Client: The target is a YlbF family regulator from a Gemmatimonadota bacterium, and the site is a surface formed by its helices.

The target sequence is: MTRMIEMAKDLGKALAQTDEYQVLKRTVSNAEGDQEMQELRVELEALEAKIQDALKDGSEPETSLKESYEKAVGQLQSNPTYQRLVSAQANFDKVLLKINRTIQEGISEGAESRIILP

My starting nanobody is: QLQLVESGGGLVQAGGSMRLSCAASGTINIPFMGWHRQAPGKQRELVARIFNDIIDYDDSVKGRFTISRDNTKNTVYLQMNSLKVEDTAVYYCAAERPSLDWRKLTTEQYWGQGTQVTVSS

Co-folded model of the target and the binder:
Amino acid sequence: MTRMIEMAKDLGKALAQTDEYQVLKRTVSNAEGDQEMQELRVELEALEAKIQDALKDGSEPETSLKESYEKAVGQLQSNPTYQRLVSAQANFDKVLLKINRTIQEGISEGAESRIILP
Amino acid sequence: QLQLVESGGGLVQAGGSMRLSCAASGTINIPFMGWHRQAPGKQRELVARIFNDIIDYDDSVKGRFTISRDNTKNTVYLQMNSLKVEDTAVYYCAAERPSLDWRKLTTEQYWGQGTQVTVSS
């Protein structure tokens, strides 16, 4: 168990050195420093909470609420800082998917080995 | 909340074609939509996903599968051509977005219930 934890930490250190991770960190930092992104985040959190409250009461959200939400989503998805964040996240996710596939391959190789021990 | 409804699965002969559809309903921002699949005894794996001009395919389906999205209906399609027995799996519609707390470096994932695709030889 301790050895596997050490190996997992070493894997995390290697992941942190990838270009994909470094780009992702930079896009997160850029989003945190982007005034429009911060305003949209706050607005979207509030709008989503109101929509959830209406749905929990069995009500249909008001047309004006839906329109405000759709407008804010359109602004977010067209924002270049957001587009770079989404792209960077997708690129780093691809690295993680490859790592997970490799782990699965390792498990399969270990399971194929039948060890009869005393 | 977000609901993802898949359609179009079923039985098909090897070499055949099939088209999957997934409609998203709800009021949540979902930049990526796409498909994952889980074959018997295997883990769920990415097949394809799309956001604007960003399209990712697993290498095993490149050239055979085409993903597209109709943003006005918030619907994603997977055209599957030249199907192989190895493509047999439960296909799950997925929607993905960065967490609203971007510092977490995490995604929120939403899943459909899945549709069976069976490719017979």
């Amino acid at each position: 168990m301790t050895r596997m934890i050490e190996m997992a930490k070493d894997l995390g250190k290697a992941l942190a050195q990838t270009d994909e991770y470094q780009v992702l960190k930079r896009t997160v930092s850029n989003a945190e420093g982007d005034q429009e992104m911060q305003e949209l985040r706050v607005e979207l959190e509030a709008l989503e909470a109101k929509i959830q409250d209406a749905l929990k009461d069995g009500s249909e959200p008001e047309t004006s609420l839906k329109e405000s939400y759709e407008k804010a989503v359109g602004q977010l998805q067209s924002n270049p800082t957001y587009q770079r964040l989404v792209s960077a996240q997708a690129n780093f996710d691809k690295v993680l998917l490859k790592i997970n596939r490799t782990i699965q391959e390792g498990i399969s190789e270990g399971a194929e080995s039948r060890i009869i021990l005393p | 909340q977000l609901q993802l409804v898949e359609s179009g699965g079923g039985l098909v002969q090897a070499g055949g074609s099939m088209r999957l559809s997934c409609a998203a309903s709800g009021t949540i921002n979902i930049p990526f939509m796409g498909w994952h699949r889980q074959a018997p005894g295997k883990q769920r794996e990415l097949v394809a996903r799309i956001f604007n001009d960003i399209i990712d395919y697993d290498d095993s389906v490149k050239g055979r599968f085409t993903i597209s999205r109709d943003n006005t209906k918030n619907t994603v399609y997977l055209q599957m051509n030249s199907l192989k027995v190895e493509d047999t799996a439960v296909y799950y519609c997925a929607a993905e977005r960065p967490s609203l707390d971007w510092r977490k470096l995490t995604t929120e994932q939403y899943w459909g219930q899945g549709t069976q695709v069976t490719v017979s030889s």

How do they fit together?

Consultant: All structures and binding effects here are computed rather than measured. Numbering is sequential along each chain, not by an antibody scheme.

In the binder's CDR1 loop, N29 hydrogen-bonds to target Q77 and Y82, and through a backbone bond to Y69. Binder P31, F32, F51 and P98, drawn from all three loops, gather around target V86. In CDR3, W102 lies against target A31, M37, R41 and L85. Salt bridges join binder R49, D56 and R97 to target D93, K94 and E48, respectively. This design is our initial running best.

Client: What does E96K do in CDR3?

Consultant: It ranks worse. Binder E96 sits near target D93, another negative charge, so lysine looks attractive on paper. Yet the candidate has no reliably predicted pose, and the contacts leave the drop unexplained.

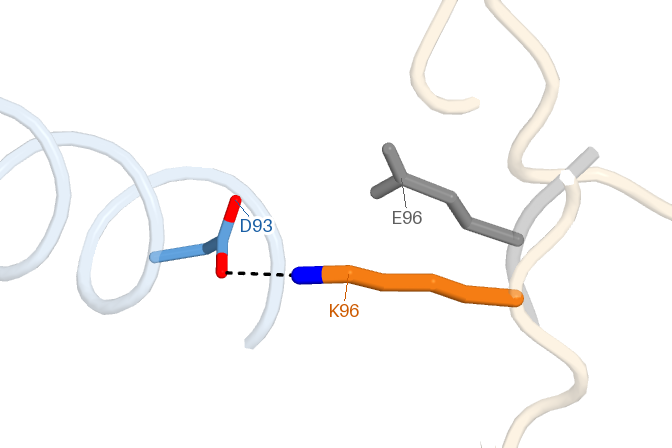
E96K is shown near target D93, with the old side chain gray, the new one orange and target residues blue. In every panel, a dashed line is a polar contact in that particular model; some don't hold up in repeat predictions, and the text doesn't count them.

Client: What about N29T/D56S/P98S?

Consultant: Computed binding goes down sharply. The mutations replace the hydrogen-bonding amide of binder N29, the charge that pairs with target K94, and a rigid proline resting on target Y82, V86 and Q89. The resulting pose is uncertain, and no single mutation can take the blame.

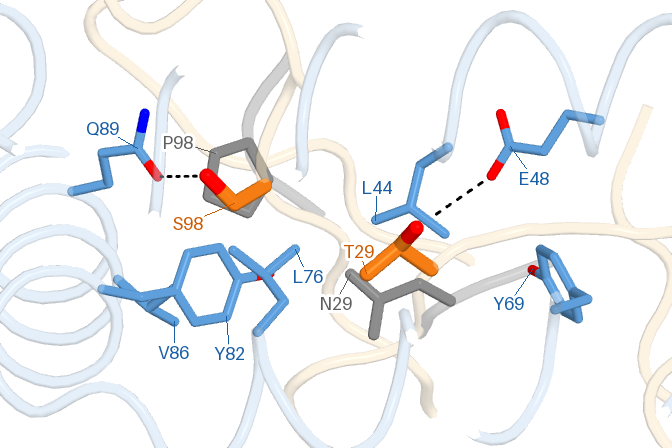
N29T and P98S are shown with target residues including Y69, Y82, V86 and Q89.

Client: And N29D/R49S/L105V?

Consultant: This candidate ranks far worse and cannot be placed with confidence. Aspartate lacks asparagine's side-chain hydrogen-bond donor, serine cannot make arginine's salt bridge to target D93, and valine has less reach toward target Y21, L24 and V28. Any of these could contribute.

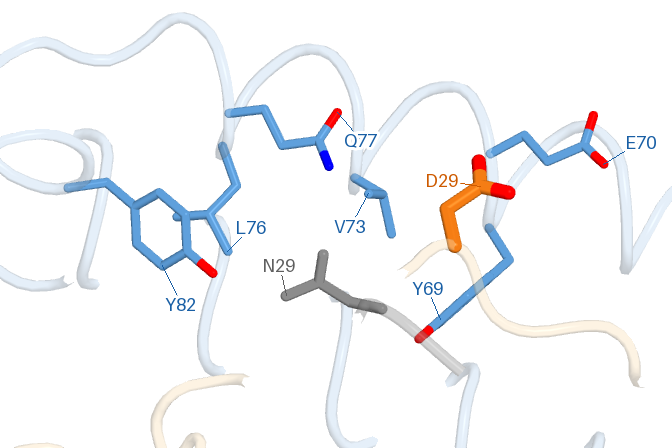
N29D is shown among target Y69, V73, Q77 and Y82.

Client: How does N29I fare alone?

Consultant: It underperforms the start in silico. Isoleucine touches target Y69, E70 and V73, but the hydrogen bonds to Y69, Q77 and Y82 disappear, and binder P31 leaves target V86. Nonpolar contact seems a poor exchange for that polar network.

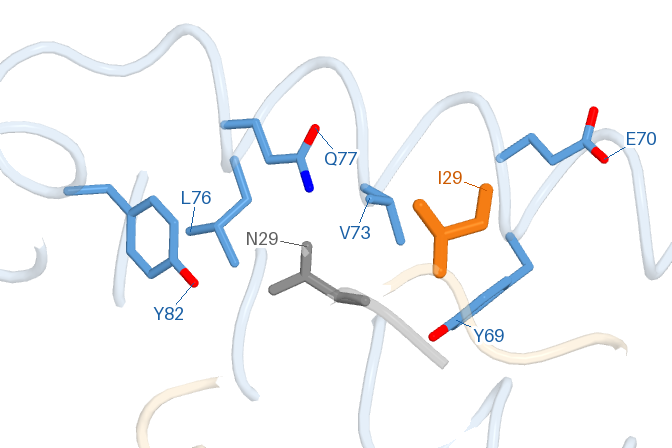
N29I is shown beside target Y69, E70, V73, Q77 and Y82.

Client: What if that position carries a positive charge, with N29R?

Consultant: Computed binding goes down. Arginine keeps the backbone bond to target Y69 and forms a salt bridge with E70, but gives up the bonds to Q77 and Y82. Binder P31 and I54 also lose target V86 and S87, respectively. The new charge pair apparently cannot cover those losses.

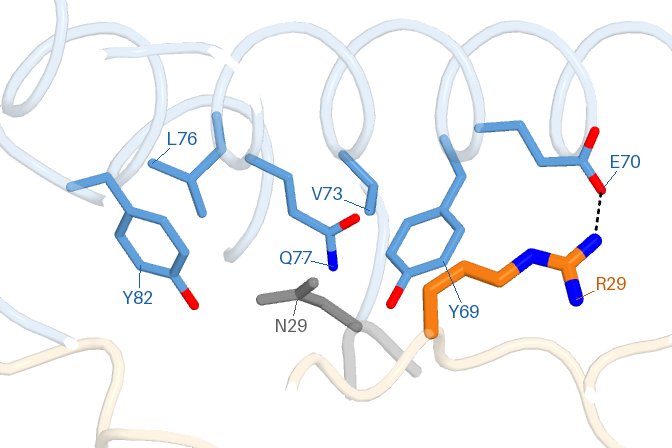
N29R is shown with target Y69, E70, Q77 and Y82.

Client: What happens with W102F in CDR3?

Consultant: It is predicted to be deleterious, so the start remains the running best. Tryptophan spans target A31, M37, R41 and L85. Phenylalanine's smaller ring may cover that patch less well, though there is no dependable pose to confirm it.

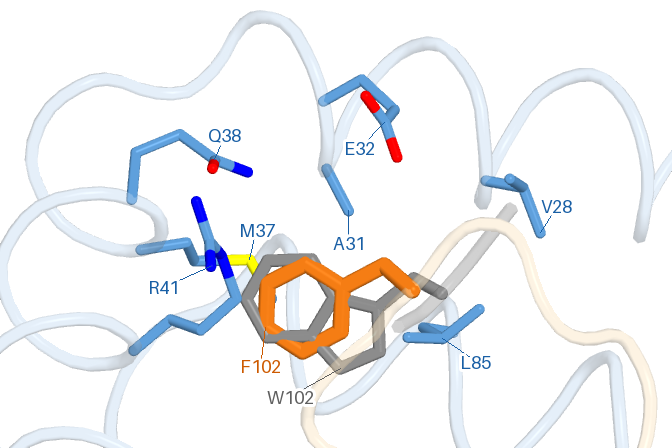
W102F is shown amid target A31, M37, R41 and L85.

Client: And N52K in CDR2?

Consultant: It ranks better and becomes the running best. Asparagine only grazes target Q77 and Q83, whereas lysine rests against Q77, plausibly thanks to its longer chain. Binder F51 also gains target Q77, and binder L105 gains a backbone hydrogen bond to target Q89. The gain comes despite lost contacts, including the salt bridge from binder R49 to target D93.

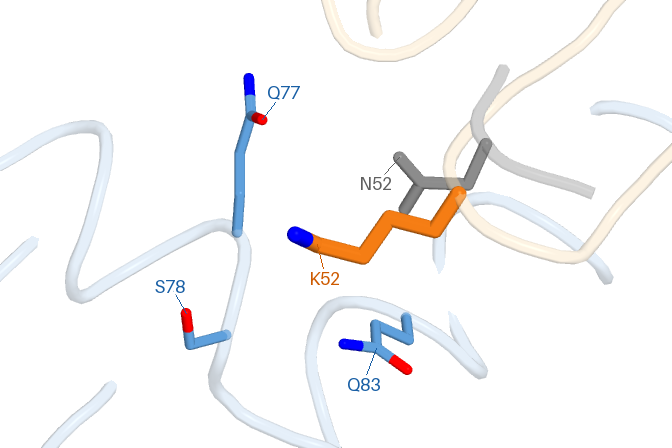
N52K is shown near target Q77, S78 and Q83.

Client: With K52 carried forward, how does R49F/L100S/L105A do?

Consultant: Computed binding goes down steeply, and no trustworthy pose emerges. In the running best, binder R49 hydrogen-bonds to the backbone of target A90, binder L100 meets target L44 and E45, and binder L105 meets target Y21, L24 and V28. Removing a donor and shrinking both leucines could each hurt, but their effects are not separable.

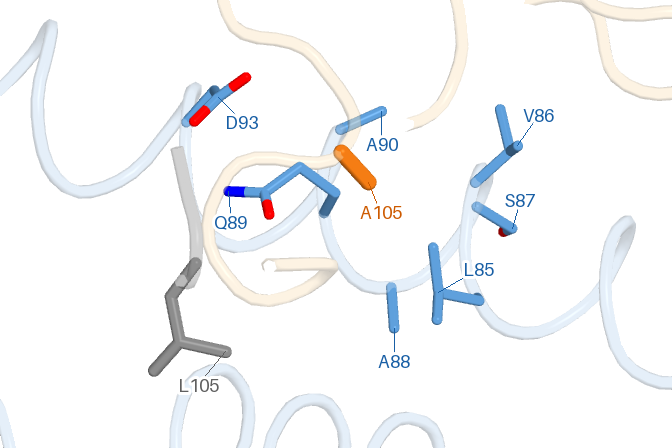
L105A, laid onto the earlier design's pose, is shown with target residues including V86, Q89, A90 and D93.

Client: What does an aromatic ring do, with N29F?

Consultant: It ranks worse than the running best. Phenylalanine retains the backbone bond to target Y69 and lies against Y69, V73, Q77 and Y82, but cannot replace the amide's hydrogen bonds. Some neighboring contacts go too, including binder F51 with target Q83. Merely touching target Q77 and Y82 appears to be insufficient.

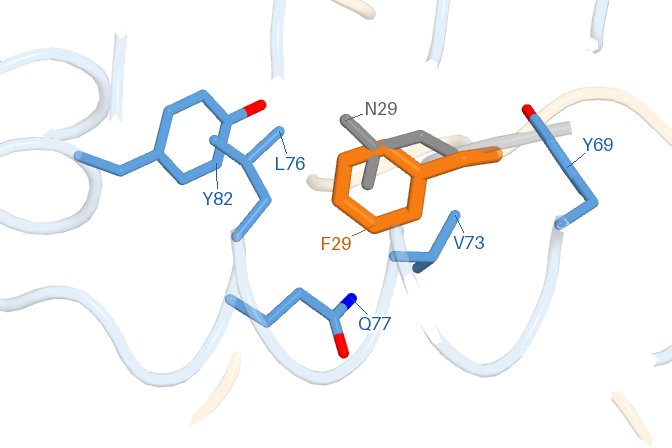
N29F is shown among target Y69, V73, Q77 and Y82.

Client: How about P31A, in the same loop?

Consultant: It is predicted to be beneficial, and joins N52K in the running best. Alanine keeps proline's contact with target V86 but not Y82. Binder I30 gains a backbone hydrogen bond to target Q77, and binder P98 and L100 reach target Y82 and R41, respectively, while binder L105 loses its bond to target Q89. Removing proline's ring may let CDR1 settle more favorably.

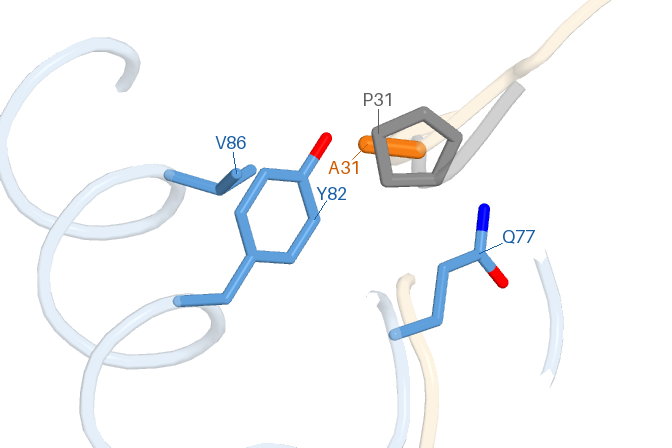
P31A is shown beside target Q77, Y82 and V86.

Client: On that background, what about N29F/L105G/T106S?

Consultant: The combination underperforms in silico. Phenylalanine again forfeits the hydrogen bonds to target Q77 and Y82. Glycine only skims the surface, where leucine meets target L24 and F92, and serine trades threonine's contact with target D93 for a backbone bond to Q89. N29F probably contributes, given its result alone, but the others' shares are unknown.

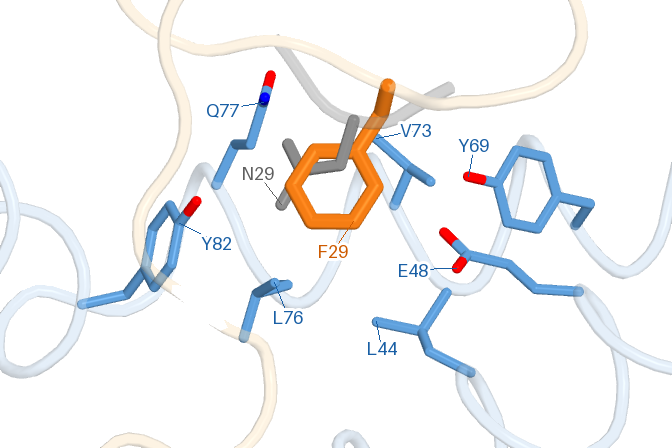
N29F is shown with target Y69, V73, L76, Q77 and Y82.

Client: What does K52G do?

Consultant: It ranks far worse. Glycine loses lysine's contact with target Q77 and finds no stable replacement. Binder P98, K104 and T106 also lose interactions with target Y82, Q89 and D93, respectively. Together with N52K, this suggests that reach matters here, although glycine may also loosen the loop.

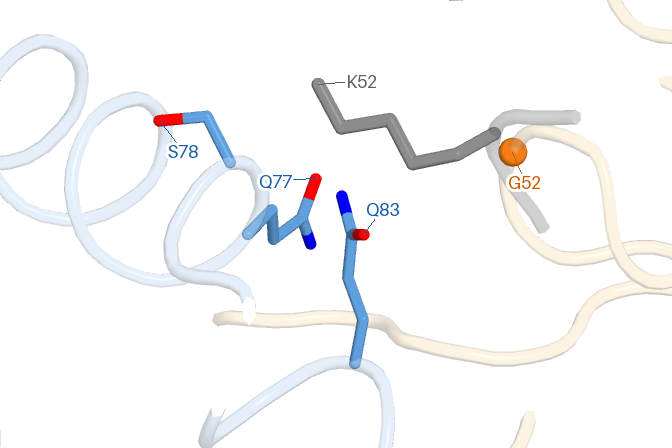
K52G is shown near target Q77, S78 and Q83.

Client: And F32L in CDR1?

Consultant: Computed binding goes down. Phenylalanine covers target V86 and A90, while leucine reaches only A90. Binder R49 recovers its salt bridge to target D93, but CDR3 loses interactions with target Q89 and D93. A broad ring seems better suited to these small nonpolar side chains.

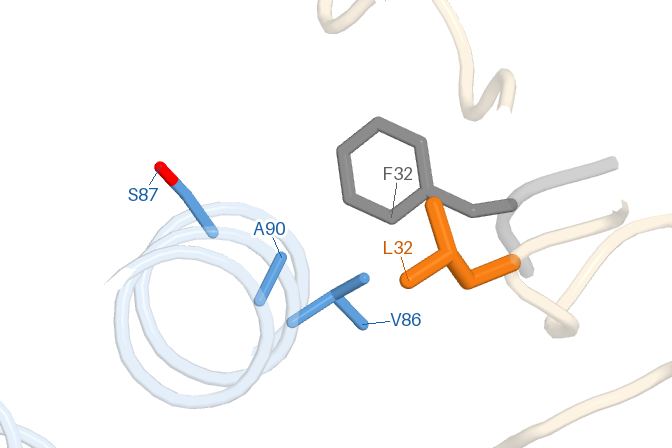
F32L is shown beside target V86, S87 and A90.

Client: How does T27L/D56N/W102M compare?

Consultant: It is predicted to be strongly deleterious. Binder T27, in CDR1, rests on target I51 and Y69, and binder D56 brushes target K94; neither replacement holds a lasting contact. Methionine touches target A31, E32 and M37 but misses R41, L76, Y82 and L85, which tryptophan reaches. That agrees with W102F, without isolating the cause.

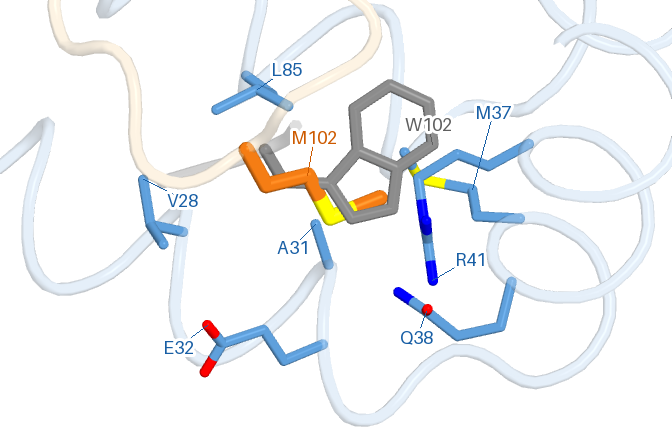
W102M is shown amid target A31, E32, M37, R41 and L85.

Client: What about L105Y in CDR3?

Consultant: It is predicted to be neutral, so the running best keeps leucine. Both side chains meet target L24 and F92, which suggests room for a ring but little reward for it. Elsewhere, binder T27 gains target K66, while binder T106 and T107 lose target D93.

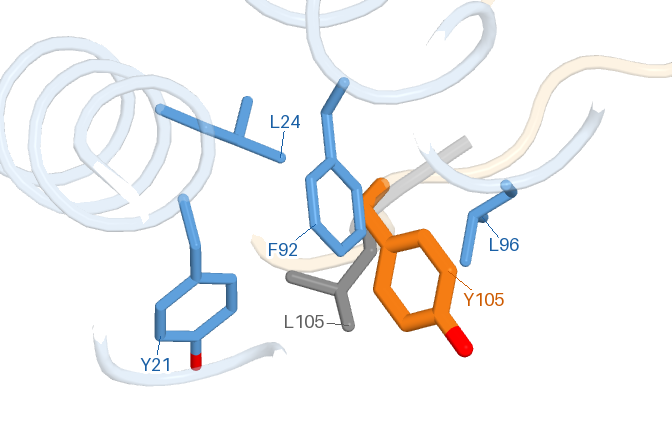
L105Y is shown with target Y21, L24, F92 and L96.

Client: And R97K/S99P/Q109I, all in CDR3?

Consultant: This candidate outperforms the running best in silico and replaces it. The contacts do not readily explain why. Arginine's salt bridge to target E48 gives way to a glancing contact from lysine. Proline just grazes target Q89, where serine has no steady partner, and binder position 109 has none before or after. Binder T27 gains target K66, but binder A31, P98 and W102 each lose some contact. Proline might stiffen the loop usefully, though the credit belongs to the set.

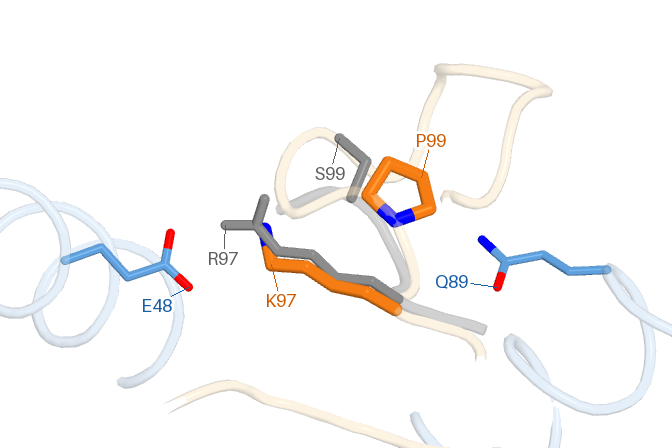
R97K and S99P are shown near target E48 and Q89.

Client: Which design is best overall?

Consultant: The one carrying P31A/N52K/R97K/S99P/Q109I. It ranks far better than the start, and its interface is predicted with confidence.

Its sequence is: QLQLVESGGGLVQAGGSMRLSCAASGTINIAFMGWHRQAPGKQRELVARIFKDIIDYDDSVKGRFTISRDNTKNTVYLQMNSLKVEDTAVYYCAAEKPPLDWRKLTTEIYWGQGTQVTVSS

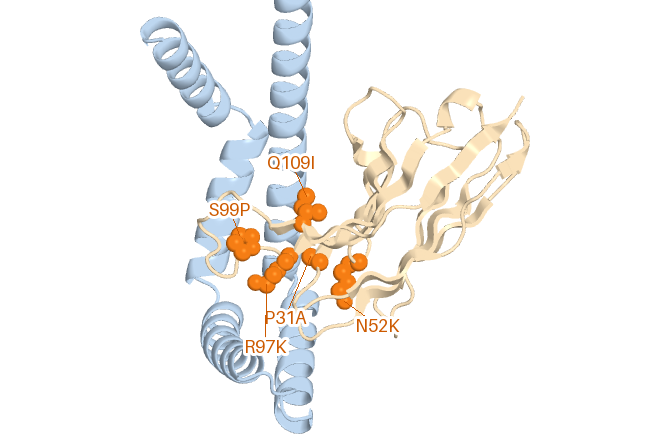
The whole final complex is shown with the target pale blue, the binder pale orange and side chains that differ from the start as orange spheres.

Client: What does this target want from a binder?

Consultant: The predictions favor a close polar fit around target Q77. Binder N29 supplies a compact amide that hydrogen-bonds to target Q77 and Y82, binder I30 adds a backbone bond, and the long side chain of binder K52 reaches target Q77 and Q83. At binder position 31, alanine is preferred to proline.

They also favor broad aromatic side chains on the nonpolar patches: binder F32 over target V86 and A90, and binder W102 across target A31, M37, R41 and L85. In CDR3, K97, P99 and I109 are favored as a group, and position 105 accepts leucine or tyrosine.

Other binder residues support the modelled interface without being tested singly: T27 against target I51, K66 and Y69, R49 bonding to the backbone of target A90, F51 on target Y82 and V86, D56 pairing with target K94, and L100 along target R41, L44 and E45.

On the binder, the predictions argue against trading N29 for a hydrophobic residue or arginine, stripping position 52 to glycine, shrinking F32 or W102, and reversing the charge of E96. Shrinking L105 is suspect too, though it appears only alongside other mutations. An added salt bridge or nonpolar contact is best judged by what it displaces.